# Nanobody variants against a Clostridium Lar family protein

The target is a Lar family restriction alleviation protein from Clostridium, or possibly one domain of it.

Target sequence: MWKMIKDCPFCNGSMELKTTYDTEWVECTKCKIKSHTELGDCYDEGFMCGEYIIPMWNKEVDYIKELKKSRI

Starting nanobody, numbered sequentially along the chain: QVQLQESGGGLVQAGGSLRLSCAASGSTSSIFMMGWYRQAPGKEREFVAGILTLGFEKYADSVKGRFTISRDNAKNTVYLQMNSLKPEDTAVYYCAVALEVYDGDDIFSTDKMDYWGQGTQVTVSS

Predicted complex (target, then binder):
Amino acid sequence: MWKMIKDCPFCNGSMELKTTYDTEWVECTKCKIKSHTELGDCYDEGFMCGEYIIPMWNKEVDYIKELKKSRI
Amino acid sequence: QVQLQESGGGLVQAGGSLRLSCAASGSTSSIFMMGWYRQAPGKEREFVAGILTLGFEKYADSVKGRFTISRDNAKNTVYLQMNSLKPEDTAVYYCAVALEVYDGDDIFSTDKMDYWGQGTQVTVSS
């Protein structure tokens, strides 16, 4: 089972899921950086809010952390 | 080497809109982030909006909700859509890029940018 939303890879702040009518993204509560916006259907029954953006964000966080390791 | 060319500046009445473009050329495959900065006469250059190659965005509080940054990766071009312009938005707007990943709350600070454009003037009349 995955964690919900990984912390910001730049400032370690908590991420918050944001939604509109048909889109979703995550935004850092500390440094205010936001992810790209995905099409979402959070209003459709049987889907979870963040179903698409959260896995993508978590993967991108891991990628950024690996980039930082290679720079040291 | 990366070269940056801004365009789209001009004179506009308060409440109006402008769209700035910044085209990057040269060794662009290594660009990690691109940003817009502005400098009014007698003031320090300040961050306006930035975007990472991965699509992450950040805005200065003074422009959030009015300005939108976007990027066309195929053209290595970043855009700044400026709506609801105010006289206090008057400044020279600079495009900048960075090749390195940094930690912290201020990854778009001016000292982290590796290449700068020449700037384009935006003037908002009341």
């Amino acid at each position: 089972m995955w964690k919900m939303i990984k912390d910001c890879p730049f400032c370690n702040g908590s991420m918050e899921l944001k939604t509109t009518y048909d889109t979703e993204w995550v935004e850092c509560t500390k440094c205010k950086i936001k992810s790209h916006t995905e099409l979402g259907d959070c209003y459709d029954e049987g889907f979870m809010c963040g179903e698409y953006i959260i896995p993508m964000w978590n993967k991108e966080v891991d990628y950024i952390k690996e980039l930082k390791k290679s720079r040291i | 080497q990366v070269q940056l060319q801004e365009s789209g500046g001009g004179l506009v009445q308060a409440g109006g809109s402008l769209r700035l473009s910044c085209a990057a050329s040269g060794s662009t495959s290594s660009i990690f982030m691109m940003g817009w900065y502005r400098q009014a006469p007698g003031k320090e250059r300040e961050f306006v909006a930035g975007i990472l190659t991965l699509g992450f965005e950040k805005y200065a509080d003074s422009v959030k909700g009015r300005f939108t940054i976007s990027r066309d990766n195929a053209k290595n071009t970043v855009y700044l859509q400026m709506n609801s312009l105010k006289p206090e938005d008057t400044a020279v707007y600079y495009c900048a890029v960075a090749l390195e990943v940094y930690d912290g709350d201020d990854i778009f600070s001016t000292d982290k940018m590796d290449y700068w454009g020449q700037g384009t003037q935006v003037t908002v009349s009341s």

Every structure and outcome here comes from a computer prediction, with nothing measured in the lab.

## 1. G104I

The binder's G104, in CDR3, becomes a branched, hydrophobic isoleucine. The glycine has no known contacts, because the starting design cannot be placed reliably on the target.

The modelled interface deteriorates, and the starting design remains the current lead. The variant's placement is also uncertain. Isoleucine may restrict a loop that needs glycine's flexibility, but no contacts support that inference.

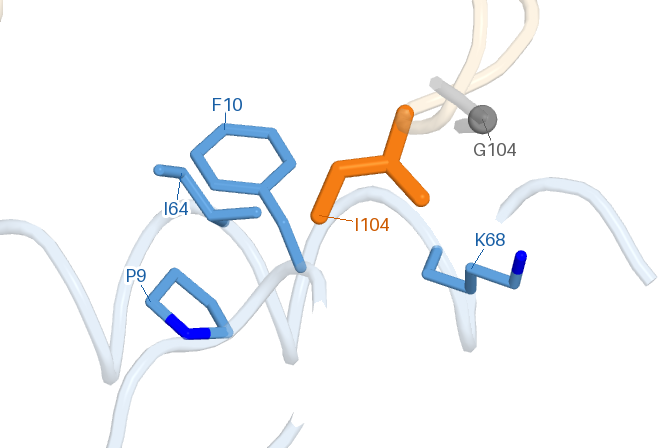
G104I near target P9, F10, I64 and K68, with the old binder laid onto the new pose, the old side chain in gray, the new one in orange and target residues in blue. Throughout, dashed lines are the polar contacts of just the one model drawn; some don't hold up in repeat predictions, and the text doesn't count them.

## 2. F56V

In CDR2, valine replaces the aromatic F56, whose partners on the target are unknown.

The prediction is essentially unchanged, so the swap is dropped. Neither this smaller hydrophobic residue nor phenylalanine gives the binder a well-defined position.

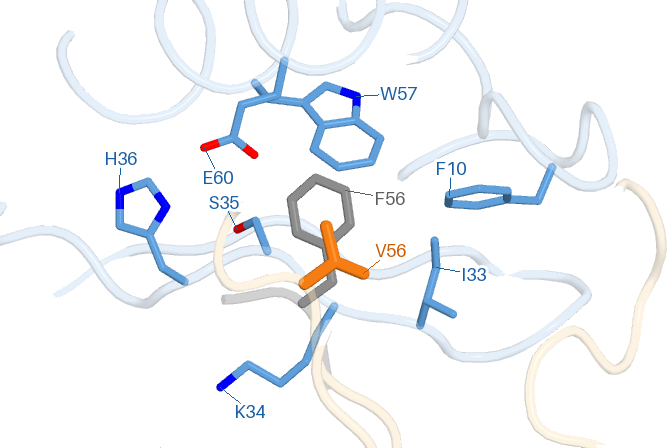
F56V with target F10, I33, S35, W57 and E60 nearby.

## 3. G55R/K58I/Y102F/D103L

Binder CDR2 gains an arginine at 55 and trades K58 for isoleucine, while CDR3 loses the hydroxyl of Y102 and the charge of D103. None of the original residues has dependable contacts.

This variant is predicted to bind more weakly and is set aside. Its placement stays unresolved, and the loss cannot be assigned to any one swap.

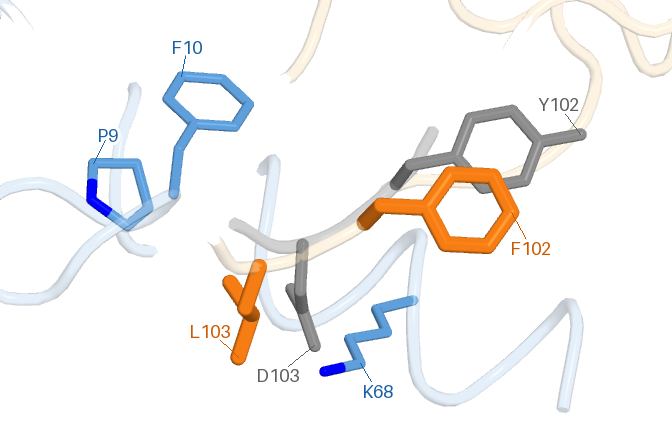
Y102F and D103L beside target P9, F10 and K68.

## 4. K58F

The binder's positively charged K58, in CDR2 and without an established partner, becomes phenylalanine.

The modelled interface holds about steady, and the current lead stays. With neither design reliably docked, this says little about what position 58 would need in a settled complex.

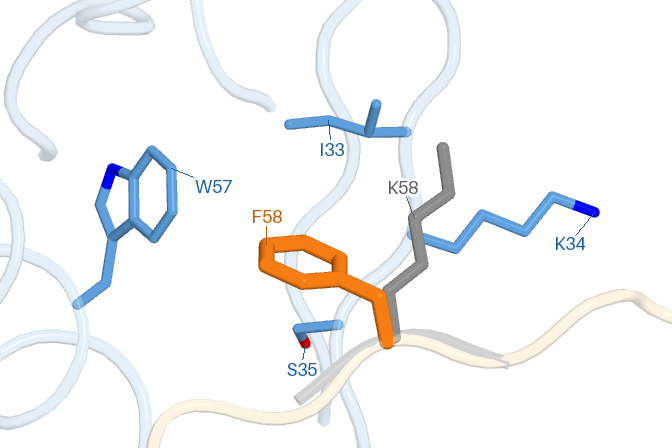
K58F near target I33, K34, S35 and W57, with the old binder laid onto the new pose.

## 5. L99N

Polar asparagine replaces L99 in the binder's CDR3. What the leucine touches, if anything, is unknown.

Predicted binding is much the same, and the swap is not kept. There is still no trustworthy complex in which to judge the added polarity.

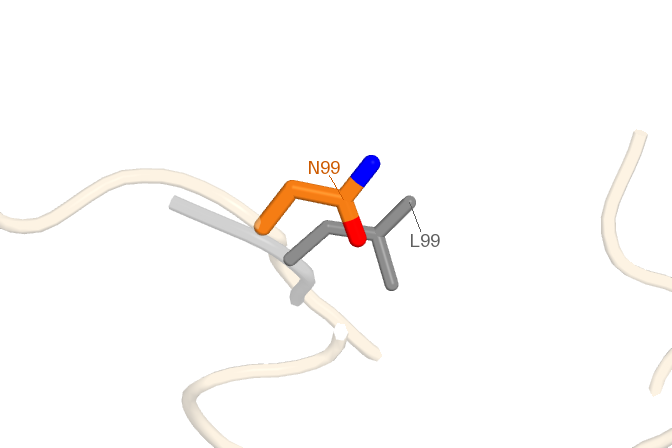
L99N, with no target residue close enough to be drawn.

## 6. V101P

The binder's V101, another CDR3 residue with no assignable contacts, becomes proline.

The result is a poorer modelled interface, leaving the current lead in place. Proline removes a backbone NH and limits the loop's shapes, which may be the cost, though the docking remains too uncertain to tell.

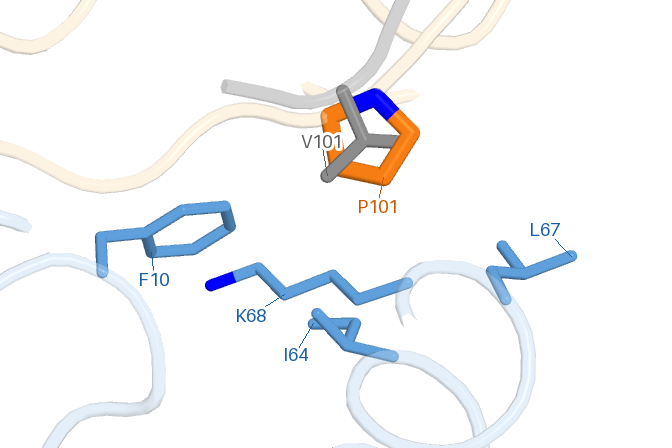
V101P alongside target F10, I64, L67 and K68.

## 7. F56W

The binder's F56 in CDR2, still without defined contacts, grows to tryptophan.

The modelled interface improves greatly, and this variant becomes the current lead. The binder now takes a definite position, with W56 nestled among target P9, F10, I33, S35, W57, E60, V61 and I64 and hydrogen bonded to E60.

The indole ring probably suits this largely hydrophobic pocket in two ways. It fills more space than phenylalanine or valine, and its NH offers a hydrogen bond donor that both lack.

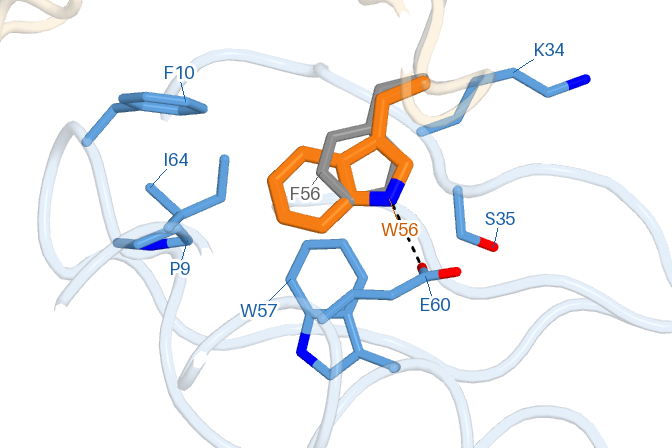
F56W among target P9, F10, S35, W57, E60 and I64.

## 8. L54Y

Tyrosine replaces the binder's L54, a CDR2 residue lying against target E60, Y63 and I64.

Predicted binding shows no real change, so leucine stays. Y54 keeps E60 and Y63, gives up I64 and makes a hydrogen bond through its backbone to target H36. The gain and loss may roughly cancel.

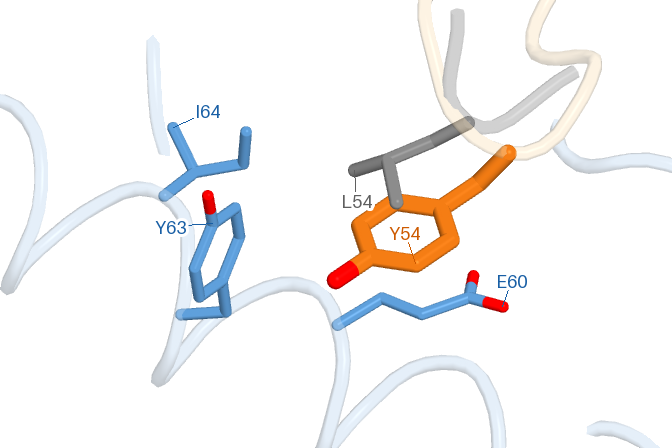
L54Y against target E60, Y63 and I64.

## 9. W56S

The binder's W56 shrinks to serine. The tryptophan fills the pocket around target F10, I33, W57 and I64 and donates a hydrogen bond to E60.

The variant is predicted to bind more weakly, and W56 is retained. Of the pocket residues, S56 reaches only I33. Binder E57 gains a salt bridge with target K34, while binder E100 loses one with target R71. The emptied pocket is the likely cause, since a small hydroxyl side chain cannot replace the ring's broad surface.

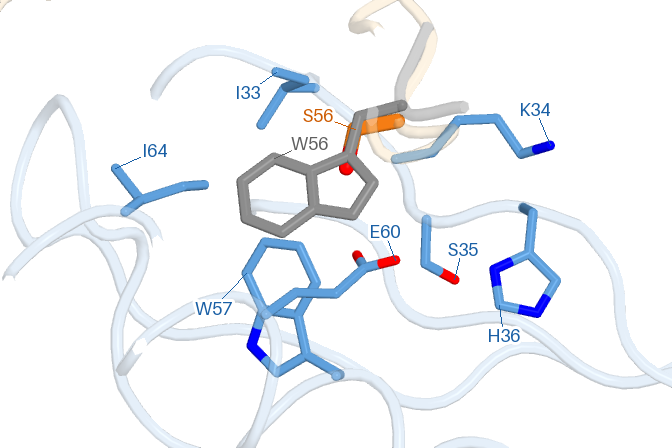
W56S with target I33, S35, W57, E60 and I64.

## 10. F32M/L54F/Y102R/G104E

These swaps span all three binder loops. In the current lead, F32 of CDR1 touches target F10, I64 and L67, and L54 rests on E60, Y63 and I64. Y102 only grazes target F10 and R71, while G104 shares a backbone-to-backbone hydrogen bond with F10.

The modelled interface deteriorates, and none of the swaps is kept. M32 retains only L67, R102 finds no lasting partner, and E104 merely brushes F10 without the backbone bond. F54 preserves leucine's contacts and adds a backbone hydrogen bond to target H36. Binder V101 also moves from target L67 and K68 to F10. Looser contact with F10 at positions 32 and 104 is a plausible cause, but no swap is isolated.

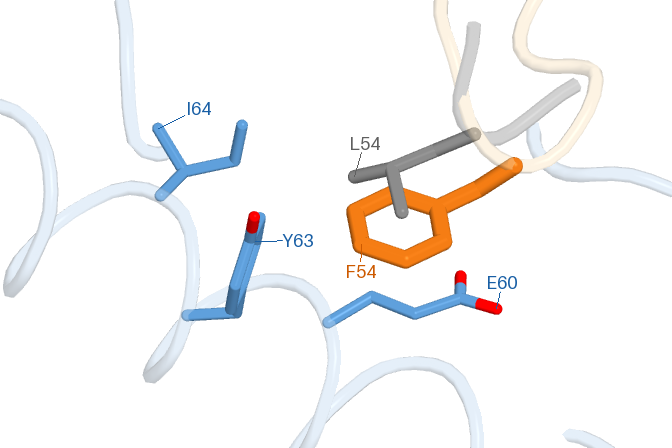
L54F next to target E60, Y63 and I64.

## 11. E57S

The binder's E57 in CDR2 becomes a small, neutral serine. The glutamate's contact is a main-chain hydrogen bond with the backbone of target K34.

This variant is predicted to bind more tightly and takes over as the current lead. S57 keeps the same bond. In CDR3, a backbone hydrogen bond to target R71 passes from binder V101 to L99.

These contacts do not clearly explain the gain. They do suggest that pairing with this target strand needs no negative charge at 57, despite the nearby lysine.

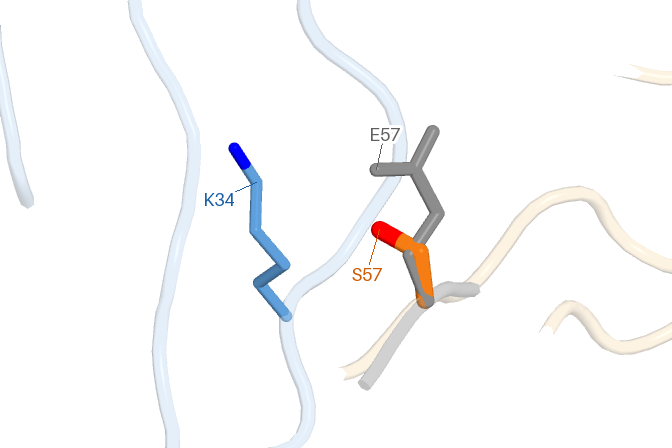
E57S beside target K34.

## 12. K58F

Phenylalanine again replaces the binder's K58, now alongside W56 and S57. Here the lysine forms a hydrogen bond to the backbone of target C31.

The modelled interface deteriorates sharply, and the swap is rejected. The binder no longer docks in a dependable way. Phenylalanine cannot donate the lysine's hydrogen bond, and its ring may fit poorly against polar backbone. The same swap probably looked harmless in variant 4 because there was no settled interface to disrupt.

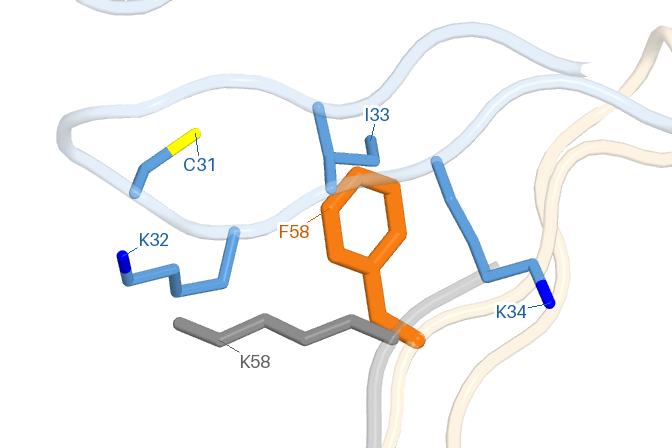
K58F near target C31, K32, I33 and K34, with the variant laid onto the earlier design's pose.

## 13. F32Y

This swap adds a hydroxyl to the binder's F32, which sits against target F10, I64 and L67.

Predicted binding weakens, so phenylalanine stays. Y32 still meets F10 and I64 but loses L67. A polar tip may be poorly accommodated among these hydrophobic side chains.

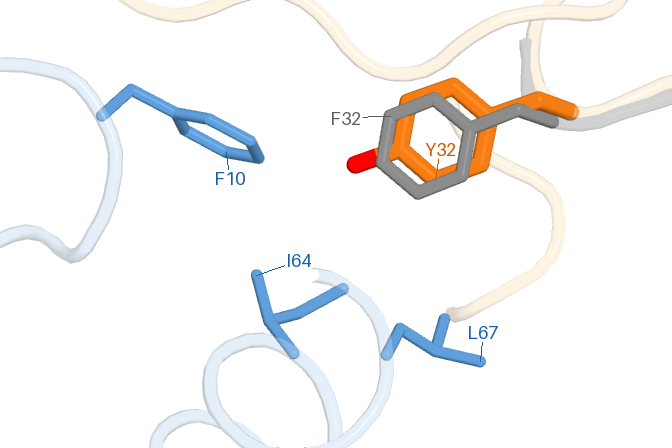
F32Y with target F10, I64 and L67.

## 14. T53R/S57N/L99G/D105L

Two swaps fall in binder CDR2, where T53 has no consistent contact and S57 pairs with the backbone of target K34. The other two fall in CDR3, where L99 bonds through its backbone to target R71 and D105 lies against target K30 in a salt bridge.

The modelled interface improves, and all four swaps pass into the current lead. N57 keeps the backbone pairing and also leans against K34. L105 exchanges the salt bridge for close contact with target C11, K30 and C31. Neither R53 nor G99 holds a steady contact. Binder V101 and D103 now meet target F10, while binder F32 lets go of F10 and L67, and V101 also leaves L67.

Leucine may suit the two cysteines and the hydrocarbon stem of K30 better than aspartate does. The credit still belongs to the set, since none of these swaps is tested alone.

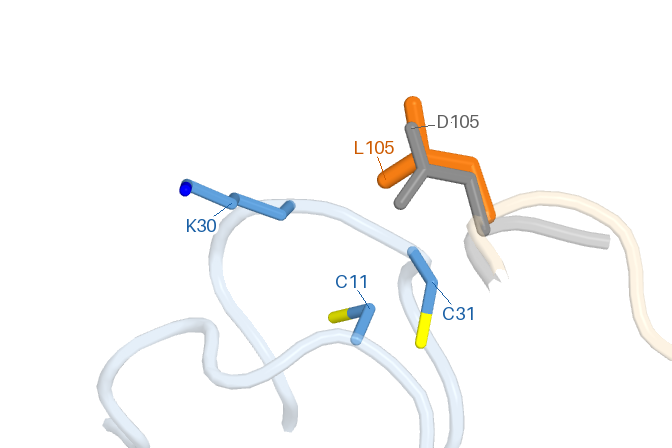
D105L against target C11, K30 and C31.

## 15. G104F

The binder's G104, whose backbone is hydrogen bonded to that of target F10, becomes a bulky phenylalanine.

The variant is predicted to bind more weakly, and glycine is retained. F104 rests against F10, but the backbone bond disappears, as does the contact between binder D103 and F10. Glycine probably lets the loop come close enough for backbone pairing, which would also fit the losses in the variants carrying I104 or E104.

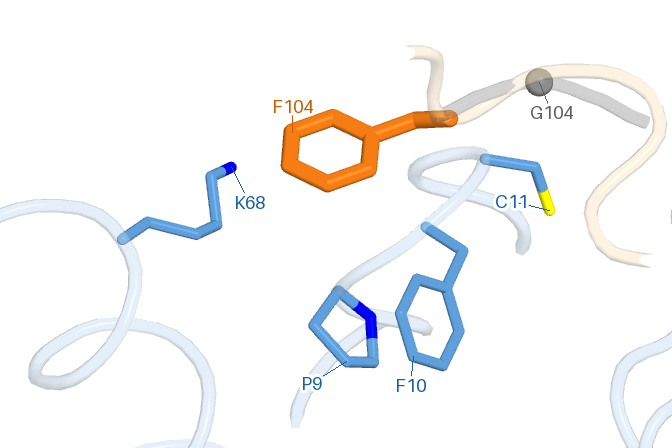
G104F near target P9, F10, C11 and K68.

## 16. N57M/Y59D/D103Y/G104I

In binder CDR2, N57 and Y59 both touch target K34, with N57 also bonded to its backbone. In CDR3, D103 touches target F10 and forms a salt bridge with K68, while G104 pairs with the backbone of F10.

Predicted binding falls steeply, and the current lead stands. M57 preserves asparagine's contacts, but D59 hardly reaches K34, despite their opposite charges. Y103 loses the salt bridge and only skims F10. I104 meets target F10 and C11 at the expense of the backbone bond. These losses probably add up, though their shares cannot be separated.

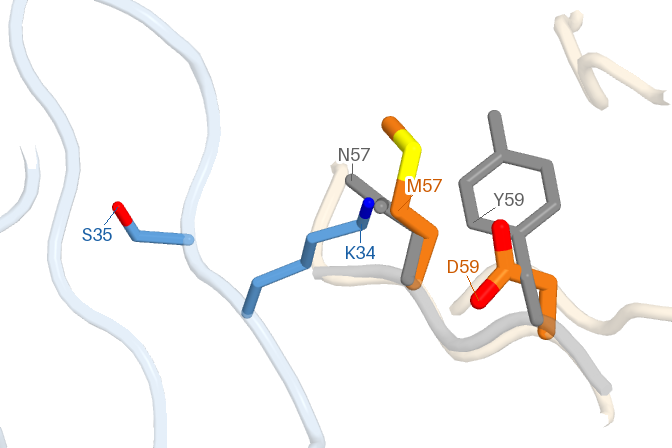
N57M and Y59D beside target K34 and S35.

## 17. F32Y/W56F/N57E/L105P

Binder positions 56 and 57 return to their starting residues, F32 gains a hydroxyl and L105 becomes proline. In the current lead, F32 touches target I64, and W56 fills its pocket and bonds to E60. N57 lies along target K34, and L105 covers C11, K30 and C31.

The modelled interface suffers a large loss, and the variant is discarded. No reliable placement survives. Losing the tryptophan is a likely contributor, given variants 7 and 9, but F32Y is also unfavorable alone and the other two swaps may add to the damage.

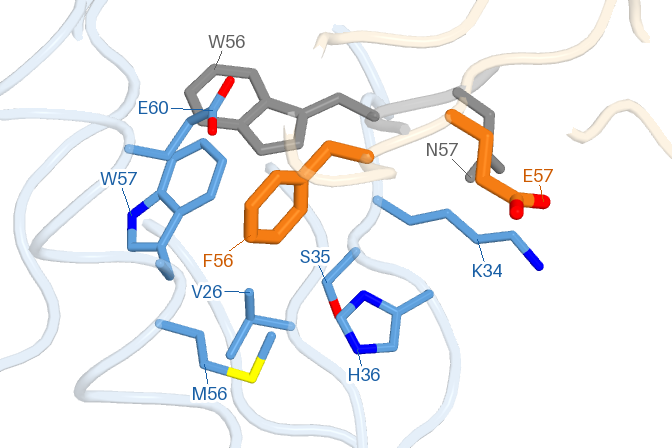
W56F and N57E near target K34, S35, H36, W57 and E60.

## The resulting design

The best design overall is variant 14, which differs from the start by T53R/F56W/E57N/L99G/D105L. It is predicted to bind much more tightly than the starting nanobody, and its modelled interface is moderately confident.

Final sequence: QVQLQESGGGLVQAGGSLRLSCAASGSTSSIFMMGWYRQAPGKEREFVAGILRLGWNKYADSVKGRFTISRDNAKNTVYLQMNSLKPEDTAVYYCAVAGEVYDGLDIFSTDKMDYWGQGTQVTVSS

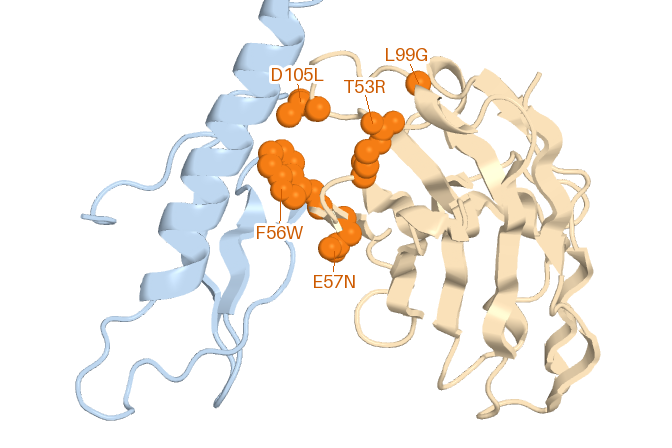
The whole final complex, with the target in pale blue, the binder in pale orange and the side chains that differ from the start as orange spheres.

## What the predictions favor

Above all, the predictions favor tryptophan at binder position 56, filling the pocket around target F10, I33, W57 and I64 and hydrogen bonding to E60. Phenylalanine, valine and serine all fall short of it.

The rest of CDR2 follows the target's strand. Position 57 pairs with the backbone of K34 and does well with a small, neutral, polar side chain. Lysine at 58 reaches the backbone of target C31, and Y59 lies against target K34. Position 54, beside target Y63, accepts either leucine or tyrosine.

In CDR3, the predictions favor glycine at 104 for backbone pairing with target F10, which binder V101, D103, I107 and CDR2's L52 also touch. Hydrophobic L105 covers target C11, K30 and C31, while acidic E100 and D103 pair with target R71 and K68, respectively. Support for these three residues comes from contacts and combined swaps, without individual tests.

The changes to avoid are a smaller side chain at binder position 56, phenylalanine at 58, a bulky residue at 104 and tyrosine in place of F32. Proline at 101 also looks unfavorable, though it is tested only before the binder has a settled position.